The target was the YdhG-like domain-containing protein from Archangiaceae.

Target sequence: MAARKTQAKKASAKKAPAKKTKASAPKKSGPEEVAEYLKQLEHPLKAEIEAVRELILGANRKIAERVKWNAPSFYYQQDLAAFHLRPRDCVHVVFVFPQGTMPADRFGFLEGDYKDRRMARFRSMAEIQEHKAGLVKLVNHWVRAIDQLSAA

Starting minibinder sequence: SISREILRKFTLRELLALEAALVALYDAGGLDDAGRRFANDTYWNVQMEKDRQREEREARRERGEQ

Computed backbone of the complex, before any changes:
């Protein structure tokens, strides 16, 4: 009776197939897709995920949201970030930096050494609040970098 | 992790199968830290490549290509 009954393994975005919208329905806006995705999401840090979502959106009015990479994601002309929801012990956000836009600054929270991305990992609401100013600075820095690429 | 360059060689069906395998592997609970990192990083790369292939297929249809 055993092994497969632990559907408590509510692993990540796999449980919330947001990209499975049916073709005959009216097309959902990005915010509607994300809201529906989050409604179905089971994650221990869901409130924290929603807090980070609001901080990113609130940081700059040019940022829009959609479901991409099977997760709530953020963009302006290019992809800015998305949640990685498989880790269950933190809010894991992947930030994407196209075409030499990788900042030298870690804004107090960016981790990793990938060529084109960095990660944020927040373990509590308190940690999110601690890094709020850095997160806002990062998003605005990113938007400026994208605007500069567009003006070239 | 399995890189995005390698995953570009997979079909969409193979990517979906890999995704399911990674989920099952992670959820089985036997991985050490390095294994969990590998699985999570590869899972992320699979999501990116899946969406890239779907977007390319849609773009080709919009241009009248096969």
């Amino acid at each position: 009776m055993a092994a497969r009954k632990t559907q408590a393994k509510k692993a990540s975005a796999k449980k919330a197939p947001a990209k499975k919208t049916k073709a005959s329905a009216p097309k959902k806006s990005g915010p509607e897709e994300v809201a529906e995705y989050l409604k179905q999401l089971e994650h221990p840090l869901k409130a924290e995920i929603e807090a980070v979502r609001e901080l990113i959106l609130g940081a700059n009015r040019k940022i829009a949201e959609r479901v991409k990479w099977n997760a709530p994601s953020f963009y302006y002309q290019q992809d800015l970030a998305a949640f990685h929801l498989r880790p269950r012990d933190c809010v894991h956000v992947v930030f994407v930096f196209p075409q030499g836009t990788m900042p030298a600054d870690r804004f107090g929270f960016l981790e990793g050494d990938y060529k084109d991305r960095r990660m944020a990992r927040f373990r509590s609401m308190a940690e999110i609040q601690e890094h709020k100013a850095g997160l806002v600075k990062l998003v605005n820095h990113w938007v400026r970098a994208i605007d500069q690429l567009s003006a070239a | 992790s399995i890189s995005r360059e390698i995953l570009r060689k997979f079909t969409l069906r193979e990517l979906l199968a890999l995704e399911a395998a990674l989920v099952a592997l992670y959820d089985a609970g036997g991985l050490d830290d390095a294994g969990r990192r590998f699985a999570n990083d590869t899972y992320w790369n699979v999501q990116m490549e899946k969406d890239r292939q779907r977007e390319e297929r849609e773009a080709r249809r919009e241009r009248g290509e096969q």

All structures and binding changes described here were predicted by computation, and none was measured.

## Mutant 1

Binder valine 23, in helix 2, was changed to glutamate, and tyrosine 43, in helix 3, to leucine. Both had rested against target Arg86, and Tyr43 also against target His84. Predicted affinity fell, and the starting design remained the parent sequence. Glu23 formed a salt bridge with Arg86, but Leu43 only grazed that residue, and the binder shifted, breaking the hydrogen bond from its Asp51 to the backbone of target Trp69. These losses probably outweighed the new charge pair.

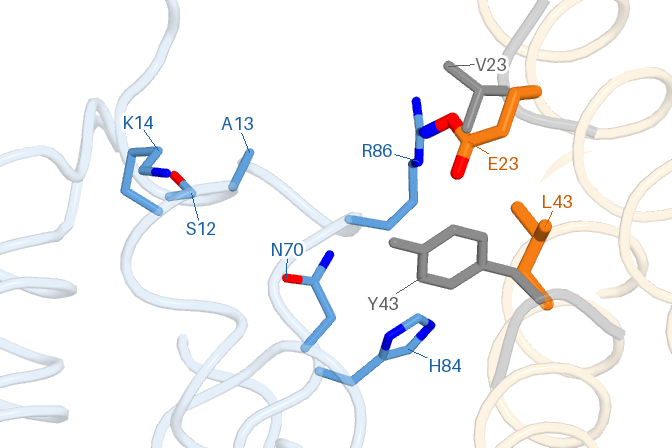
Valine 23 to glutamate and tyrosine 43 to leucine, with old side chains gray, new ones orange, and target residues, including His84 and Arg86, blue. Only one of the repeated predictions is pictured each time, with dashes for its possible hydrogen bonds; the text follows the consensus of the predictions, so the two can differ.

## Mutant 2

Two helix 3 edits were combined: asparagine 40 to glutamate and tyrosine 43 to tryptophan. Asn40 had lightly brushed target His84, Arg86 and Pro87, while Tyr43 had lain against the first two. The pair was computed to be neutral and was not kept. In a shifted pose, Glu40 contacted target His84, Pro87 and His92 and formed a salt bridge with target Arg121, while Trp43 retained only His84. Gains and losses may have cancelled.

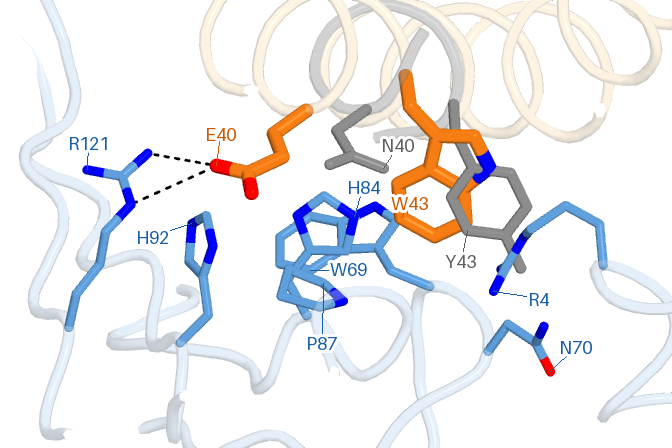
Asparagine 40 to glutamate and tyrosine 43 to tryptophan, with target His84, Pro87, His92 and Arg121.

## Mutant 3

Binder arginine 54, a helix 3 residue with no stable target contact, was changed to lysine. The edit was predicted to be harmless but offered no gain and was set aside. Lys54 preserved the positive charge and likewise did not engage the target.

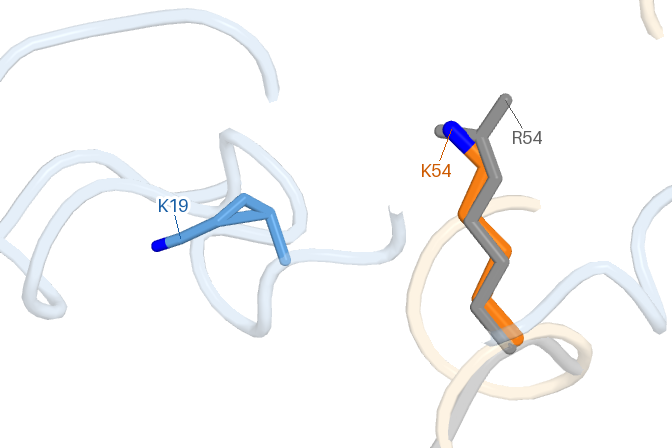
Arginine 54 to lysine, with target Lys19.

## Mutant 4

In helix 3, asparagine 40 was changed to aspartate and arginine 63 to serine. Asn40 had only skimmed target His84, Arg86 and Pro87, and Arg63 had no lasting contact. Predicted affinity rose, and both edits entered the parent sequence.

Asp40 hydrogen-bonded to target His84, lay against it and target His92, and formed a salt bridge with target Arg121. The pose shifted, bringing binder Tyr26 into a hydrogen bond with His84 and binder Arg36 onto Pro87, while binder Asp27 lost Arg86 and binder Trp44 lost His84. The short carboxylate probably suited this polar patch, although its effect was not separated from that of Ser63.

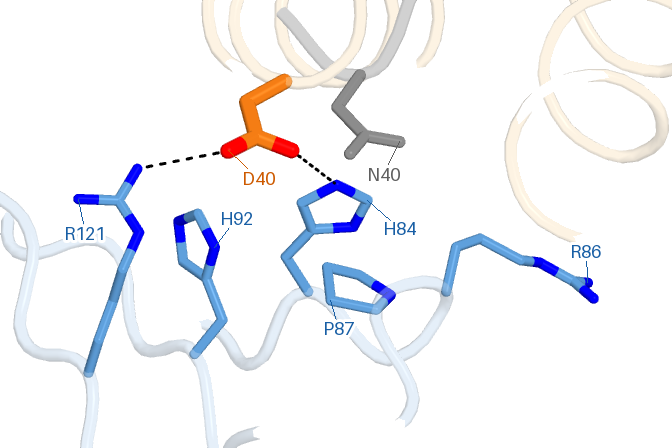
Asparagine 40 to aspartate, with target His84, His92 and Arg121.

## Mutant 5

The edits were arginine 36 to phenylalanine and lysine 50 to proline, both in helix 3. Arg36 had leaned on target Pro87 and formed a salt bridge with target Asp89; Lys50 had no regular partner. The combination was computed to be strongly unfavorable and was discarded. No reliable pose emerged. Proline tends to disrupt helices and phenylalanine cannot form a salt bridge, so either could have contributed.

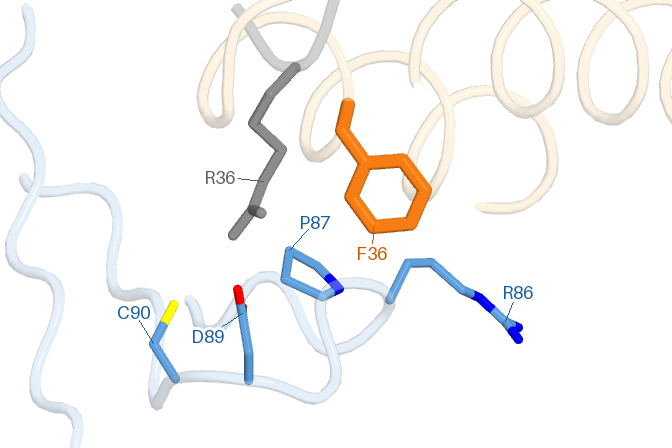
Arginine 36 to phenylalanine, overlaid on the parent pose, with target Pro87 and Asp89.

## Mutant 6

Binder tyrosine 43, which lay against target His84 and Arg86, was changed to leucine, and lysine 50, which lacked a stable contact, to aspartate. Predicted affinity fell sharply, leaving the parent sequence unchanged. The binder could not be placed with confidence. Loss of the aromatic ring was a plausible cause, as in mutant 1, but the charge reversal could not be excluded.

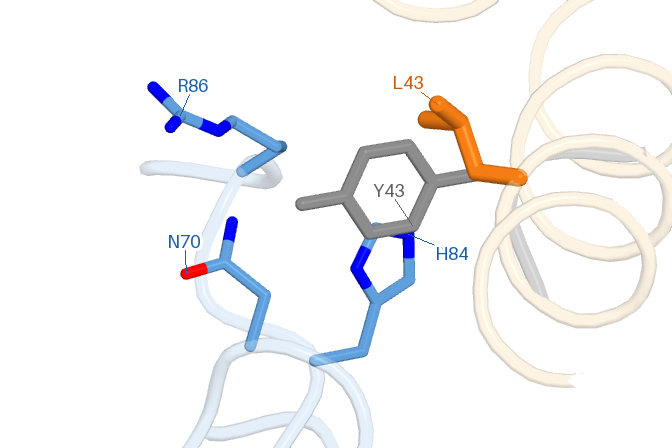
Tyrosine 43 to leucine, overlaid on the parent pose, with target Asn70, His84 and Arg86.

## Mutant 7

A single edit, tyrosine 43 to arginine, replaced the ring resting on target His84 and Arg86. It was predicted to be very harmful and was rejected. No dependable pose was obtained, but this time the effect belonged to position 43 alone. Arginine presumably sacrificed aromatic packing while bringing a positive charge close to that of Arg86.

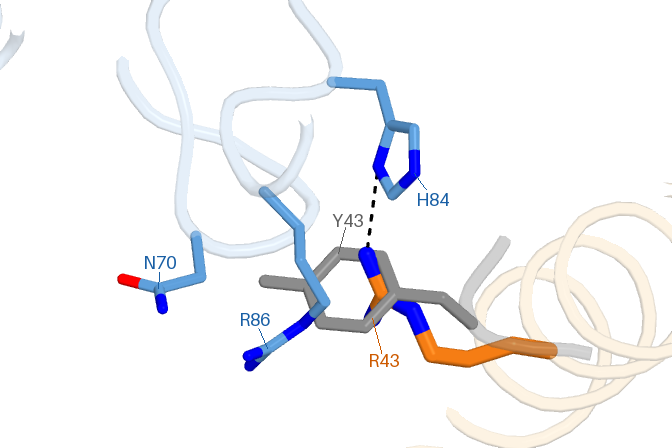
Tyrosine 43 to arginine, with target Asn70, His84 and Arg86.

## Mutant 8

In helix 3, aspartate 40 was returned to asparagine and glutamate 55 was changed to phenylalanine. Asp40 had engaged target His84, His92 and Arg121, while Glu55 had just reached target Lys68. Predicted affinity fell steeply, and neither edit was kept.

Asn40 contacted target His84 and Pro87, with a backbone hydrogen bond to the former, but lacked the Arg121 salt bridge. Phe55 found no stable partner. The pose shifted, undoing the contacts that binder Tyr26 and Arg36 had gained with His84 and Pro87 and restoring some starting contacts. This suggested that the charge at position 40 mattered, although Phe55 may have added to the loss.

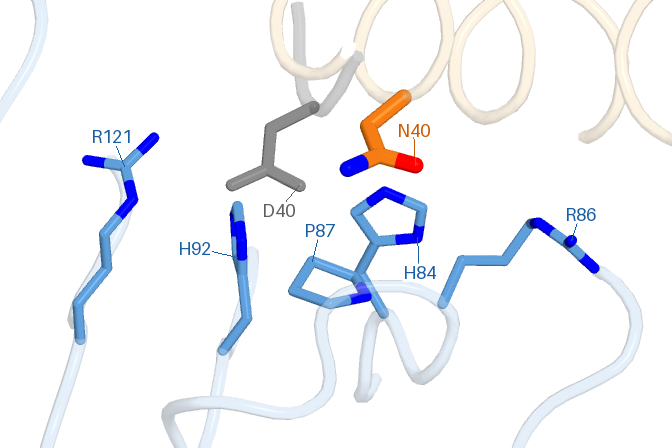
Aspartate 40 to asparagine, with target His84, Pro87, His92 and Arg121.

## Mutant 9

This mutant combined arginine 36 to glutamate with glutamine 47 to asparagine, both in helix 3. Arg36 had contacted target Pro87 and Asp89, and Gln47 target Trp69. The pair was computed to be highly unfavorable and was dropped. The pose was too uncertain to assign contacts. Glu36 may have repelled Asp89, and the shorter Asn47 may have fallen short of Trp69.

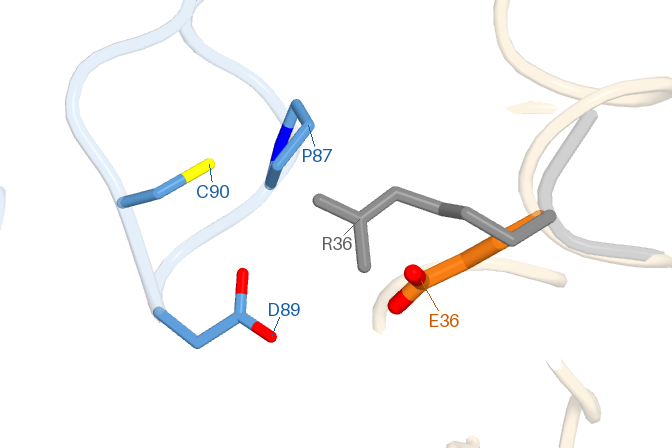
Arginine 36 to glutamate, overlaid on the parent pose, with target Pro87 and Asp89.

## Mutant 10

Binder aspartate 40 was changed to serine and tyrosine 43 to threonine. Between them, the old residues had touched target His84, Arg86, His92 and Arg121. These edits were predicted to be severely harmful, and the parent sequence stood. No trustworthy pose was found, perhaps because two small hydroxyl side chains could supply neither the charge nor the broad ring that had flanked His84.

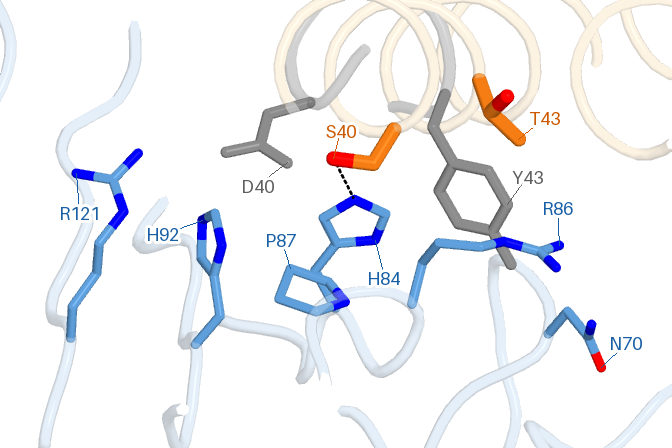
Aspartate 40 to serine and tyrosine 43 to threonine, with target His84, Arg86, His92 and Arg121.

## Mutant 11

Leucine 12, in helix 2, was changed to tyrosine, and aspartate 41, in helix 3, to valine. Leu12 had no persistent target contact, whereas Asp41 had touched and hydrogen-bonded to target Tyr114 and formed a salt bridge with target Arg117. The mutant was computed to be favorable and became the parent sequence.

In the shifted pose, Val41 kept only the packing against Tyr114, and Tyr12 did not engage the target. A nonpolar side chain may have suited the Tyr114 ring better than a carboxylate, which is costly to strip of water. The contacts alone did not explain the gain, however, and Tyr12 may have contributed indirectly.

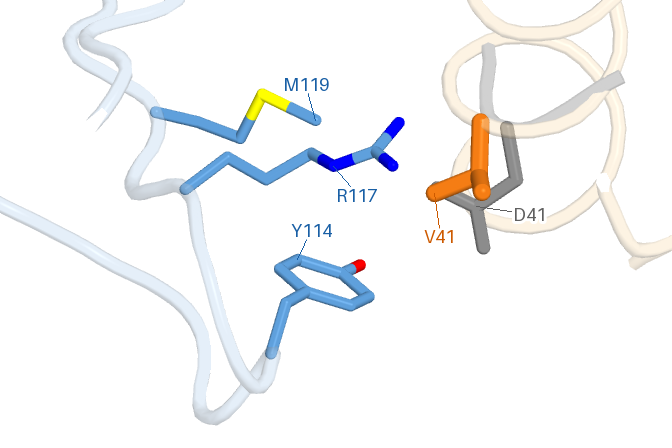
Aspartate 41 to valine, with target Tyr114, Arg117 and Met119.

## Mutant 12

Methionine 48, which extended from helix 3 onto target Trp69, was changed to tyrosine. Predicted affinity fell, so methionine was retained. Tyr48 still contacted Trp69, while binder Arg4 gained a salt bridge with target Asp116 but approached the like charge of target Arg117. That repulsion, or a poorer fit of the rigid ring, may have accounted for the loss.

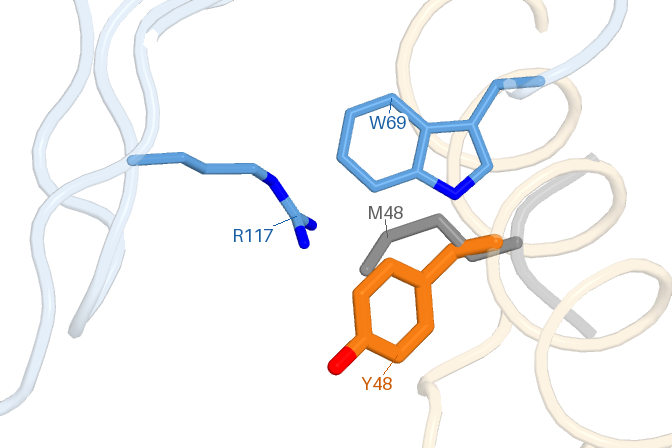
Methionine 48 to tyrosine, with target Trp69 and Arg117.

## Mutant 13

The edit was tryptophan 44 to methionine, in helix 3, where the indole had contacted target Trp69, Ala82, Val94 and Arg117. It was predicted to be helpful and was carried forward. Met44 nestled against target Trp69, His84 and Val94, while binder Gln47 gained contact with target Asn70 and binder Met48 with Arg117. The slimmer, flexible side chain probably let its neighbors settle closer while still covering the hydrophobic patch.

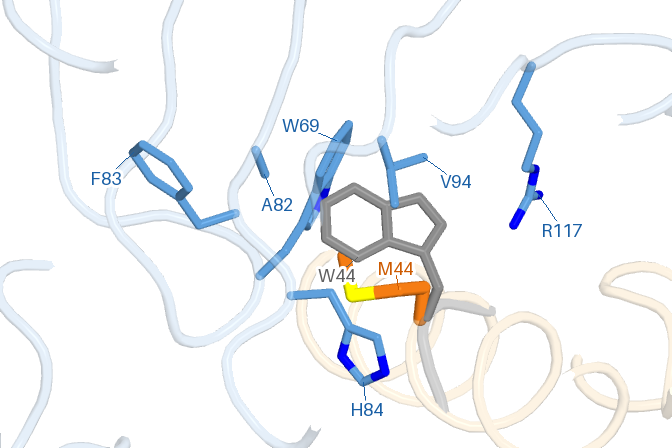
Tryptophan 44 to methionine, with the old binder overlaid on the new pose beside target Trp69, His84, Val94 and Arg117.

## Mutant 14

Glutamate 58, a helix 3 residue without a consistent target partner, was changed to aspartate. Predicted affinity was essentially unchanged, and the edit was not adopted. Asp58 carried the same charge and also made no stable contact.

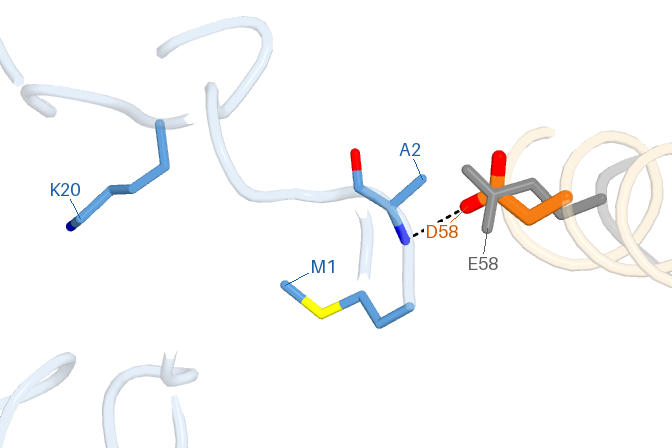
Glutamate 58 to aspartate, with target Met1, Ala2 and Lys20.

## Mutant 15

In helix 3, arginine 36 was changed to glutamine and aspartate 51 to threonine. Arg36 had contacted target Pro87 and paired with target Asp89, though near the like charge of target Arg121. Asp51 had touched target Trp69 and hydrogen-bonded to its backbone. The edits were computed to be unfavorable and were discarded.

Gln36 merely grazed Pro87, Thr51 contacted target Lys68 and Trp69 without the hydrogen bond, and binder Met44 lost target Val94. Removing polar anchors at both ends of the interface probably loosened the helix.

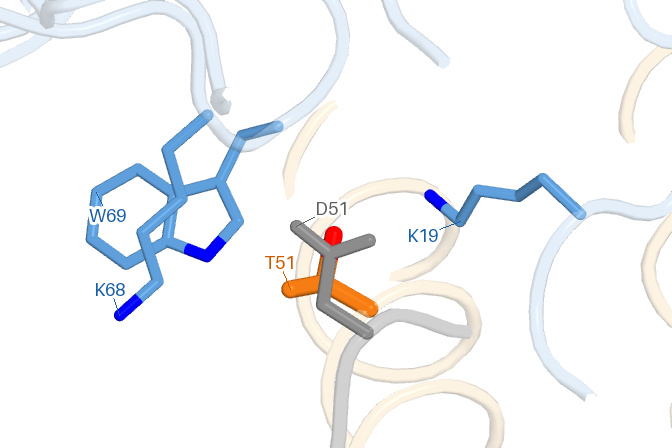
Aspartate 51 to threonine, with target Lys68 and Trp69.

## Mutant 16

Binder valine 23, which sat against target Arg86, was changed to aspartate. The edit was predicted to be harmless but no better, so valine stayed. Asp23 preserved the contact and added a salt bridge with Arg86, whose benefit may have been offset by desolvation or by aspartate's low helix propensity.

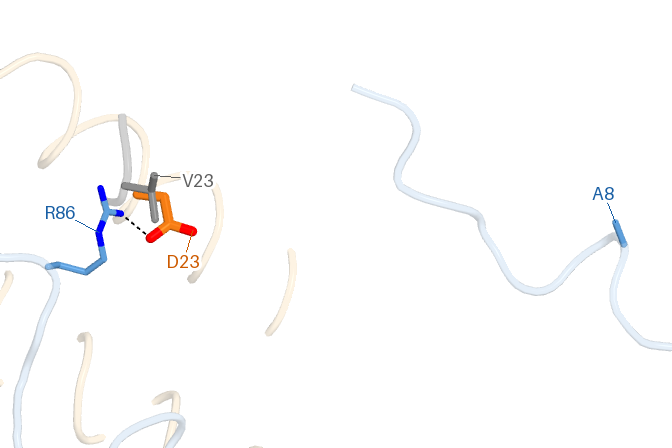
Valine 23 to aspartate, with target Arg86.

## Mutant 17

Tyrosine 26, in helix 2, was changed to aspartate. It had spanned target His84, Arg86 and Pro87 and hydrogen-bonded to His84. Predicted affinity fell, and the parent sequence was kept. Asp26 made only a salt bridge with Arg86, and binder Arg36 lost Pro87. One charge pair apparently could not replace the tyrosine's broad contact and hydrogen bond.

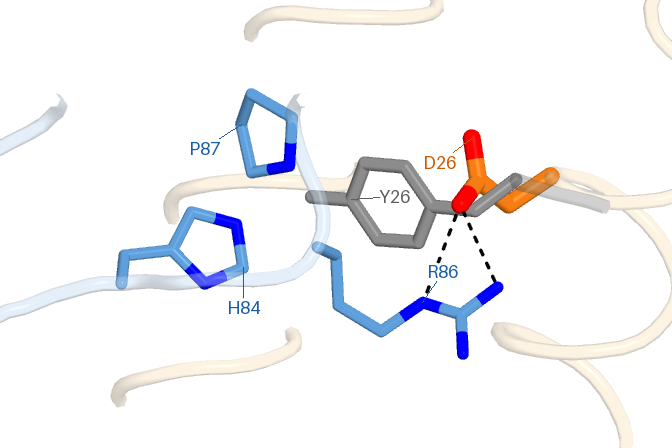
Tyrosine 26 to aspartate, with target His84, Arg86 and Pro87.

## Final design and target preferences

The best design was mutant 13, with a confidently modelled interface and predicted binding far better than at the start. It carried leucine 12 to tyrosine, asparagine 40 to aspartate, aspartate 41 to valine, tryptophan 44 to methionine and arginine 63 to serine.

Final sequence: SISREILRKFTYRELLALEAALVALYDAGGLDDAGRRFADVTYMNVQMEKDRQREEREARRESGEQ

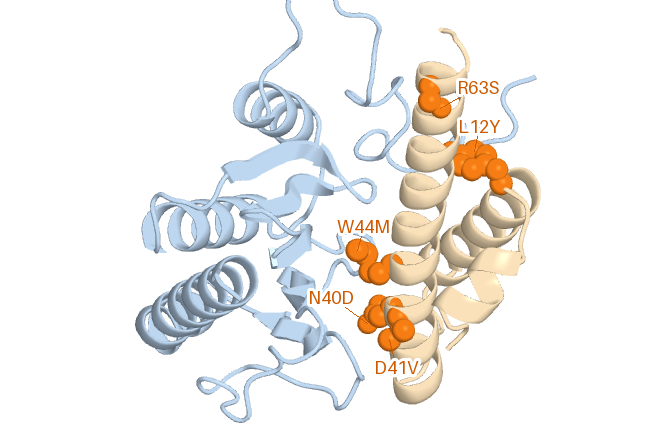
The final complex, with the target pale blue, the binder pale orange, and side chains that differ from the start as orange spheres.

The predictions favored a binder that surrounded target His84 with aromatic side chains at positions 26 and 43 and an aspartate at 40, which also reached target Arg121. Against target Trp69, they preferred flexible methionines at 44 and 48 to the aromatic residues compared there. Evidence from paired edits alone supported valine at 41 against target Tyr114, arginine at 36 beside target Asp89, and glutamine at 47 and aspartate at 51 against Trp69. Binder Asn45 and Glu55 added polar links to target Arg117 and Lys68, respectively, but were not tested individually.

The predictions disfavored removing the ring at 26 or 43, placing a positive charge at 43, and combinations that removed the charge at 36 or 40 or put proline in helix 3. New salt bridges to target Arg86 brought no predicted gain, and the favored designs kept their aromatic packing there.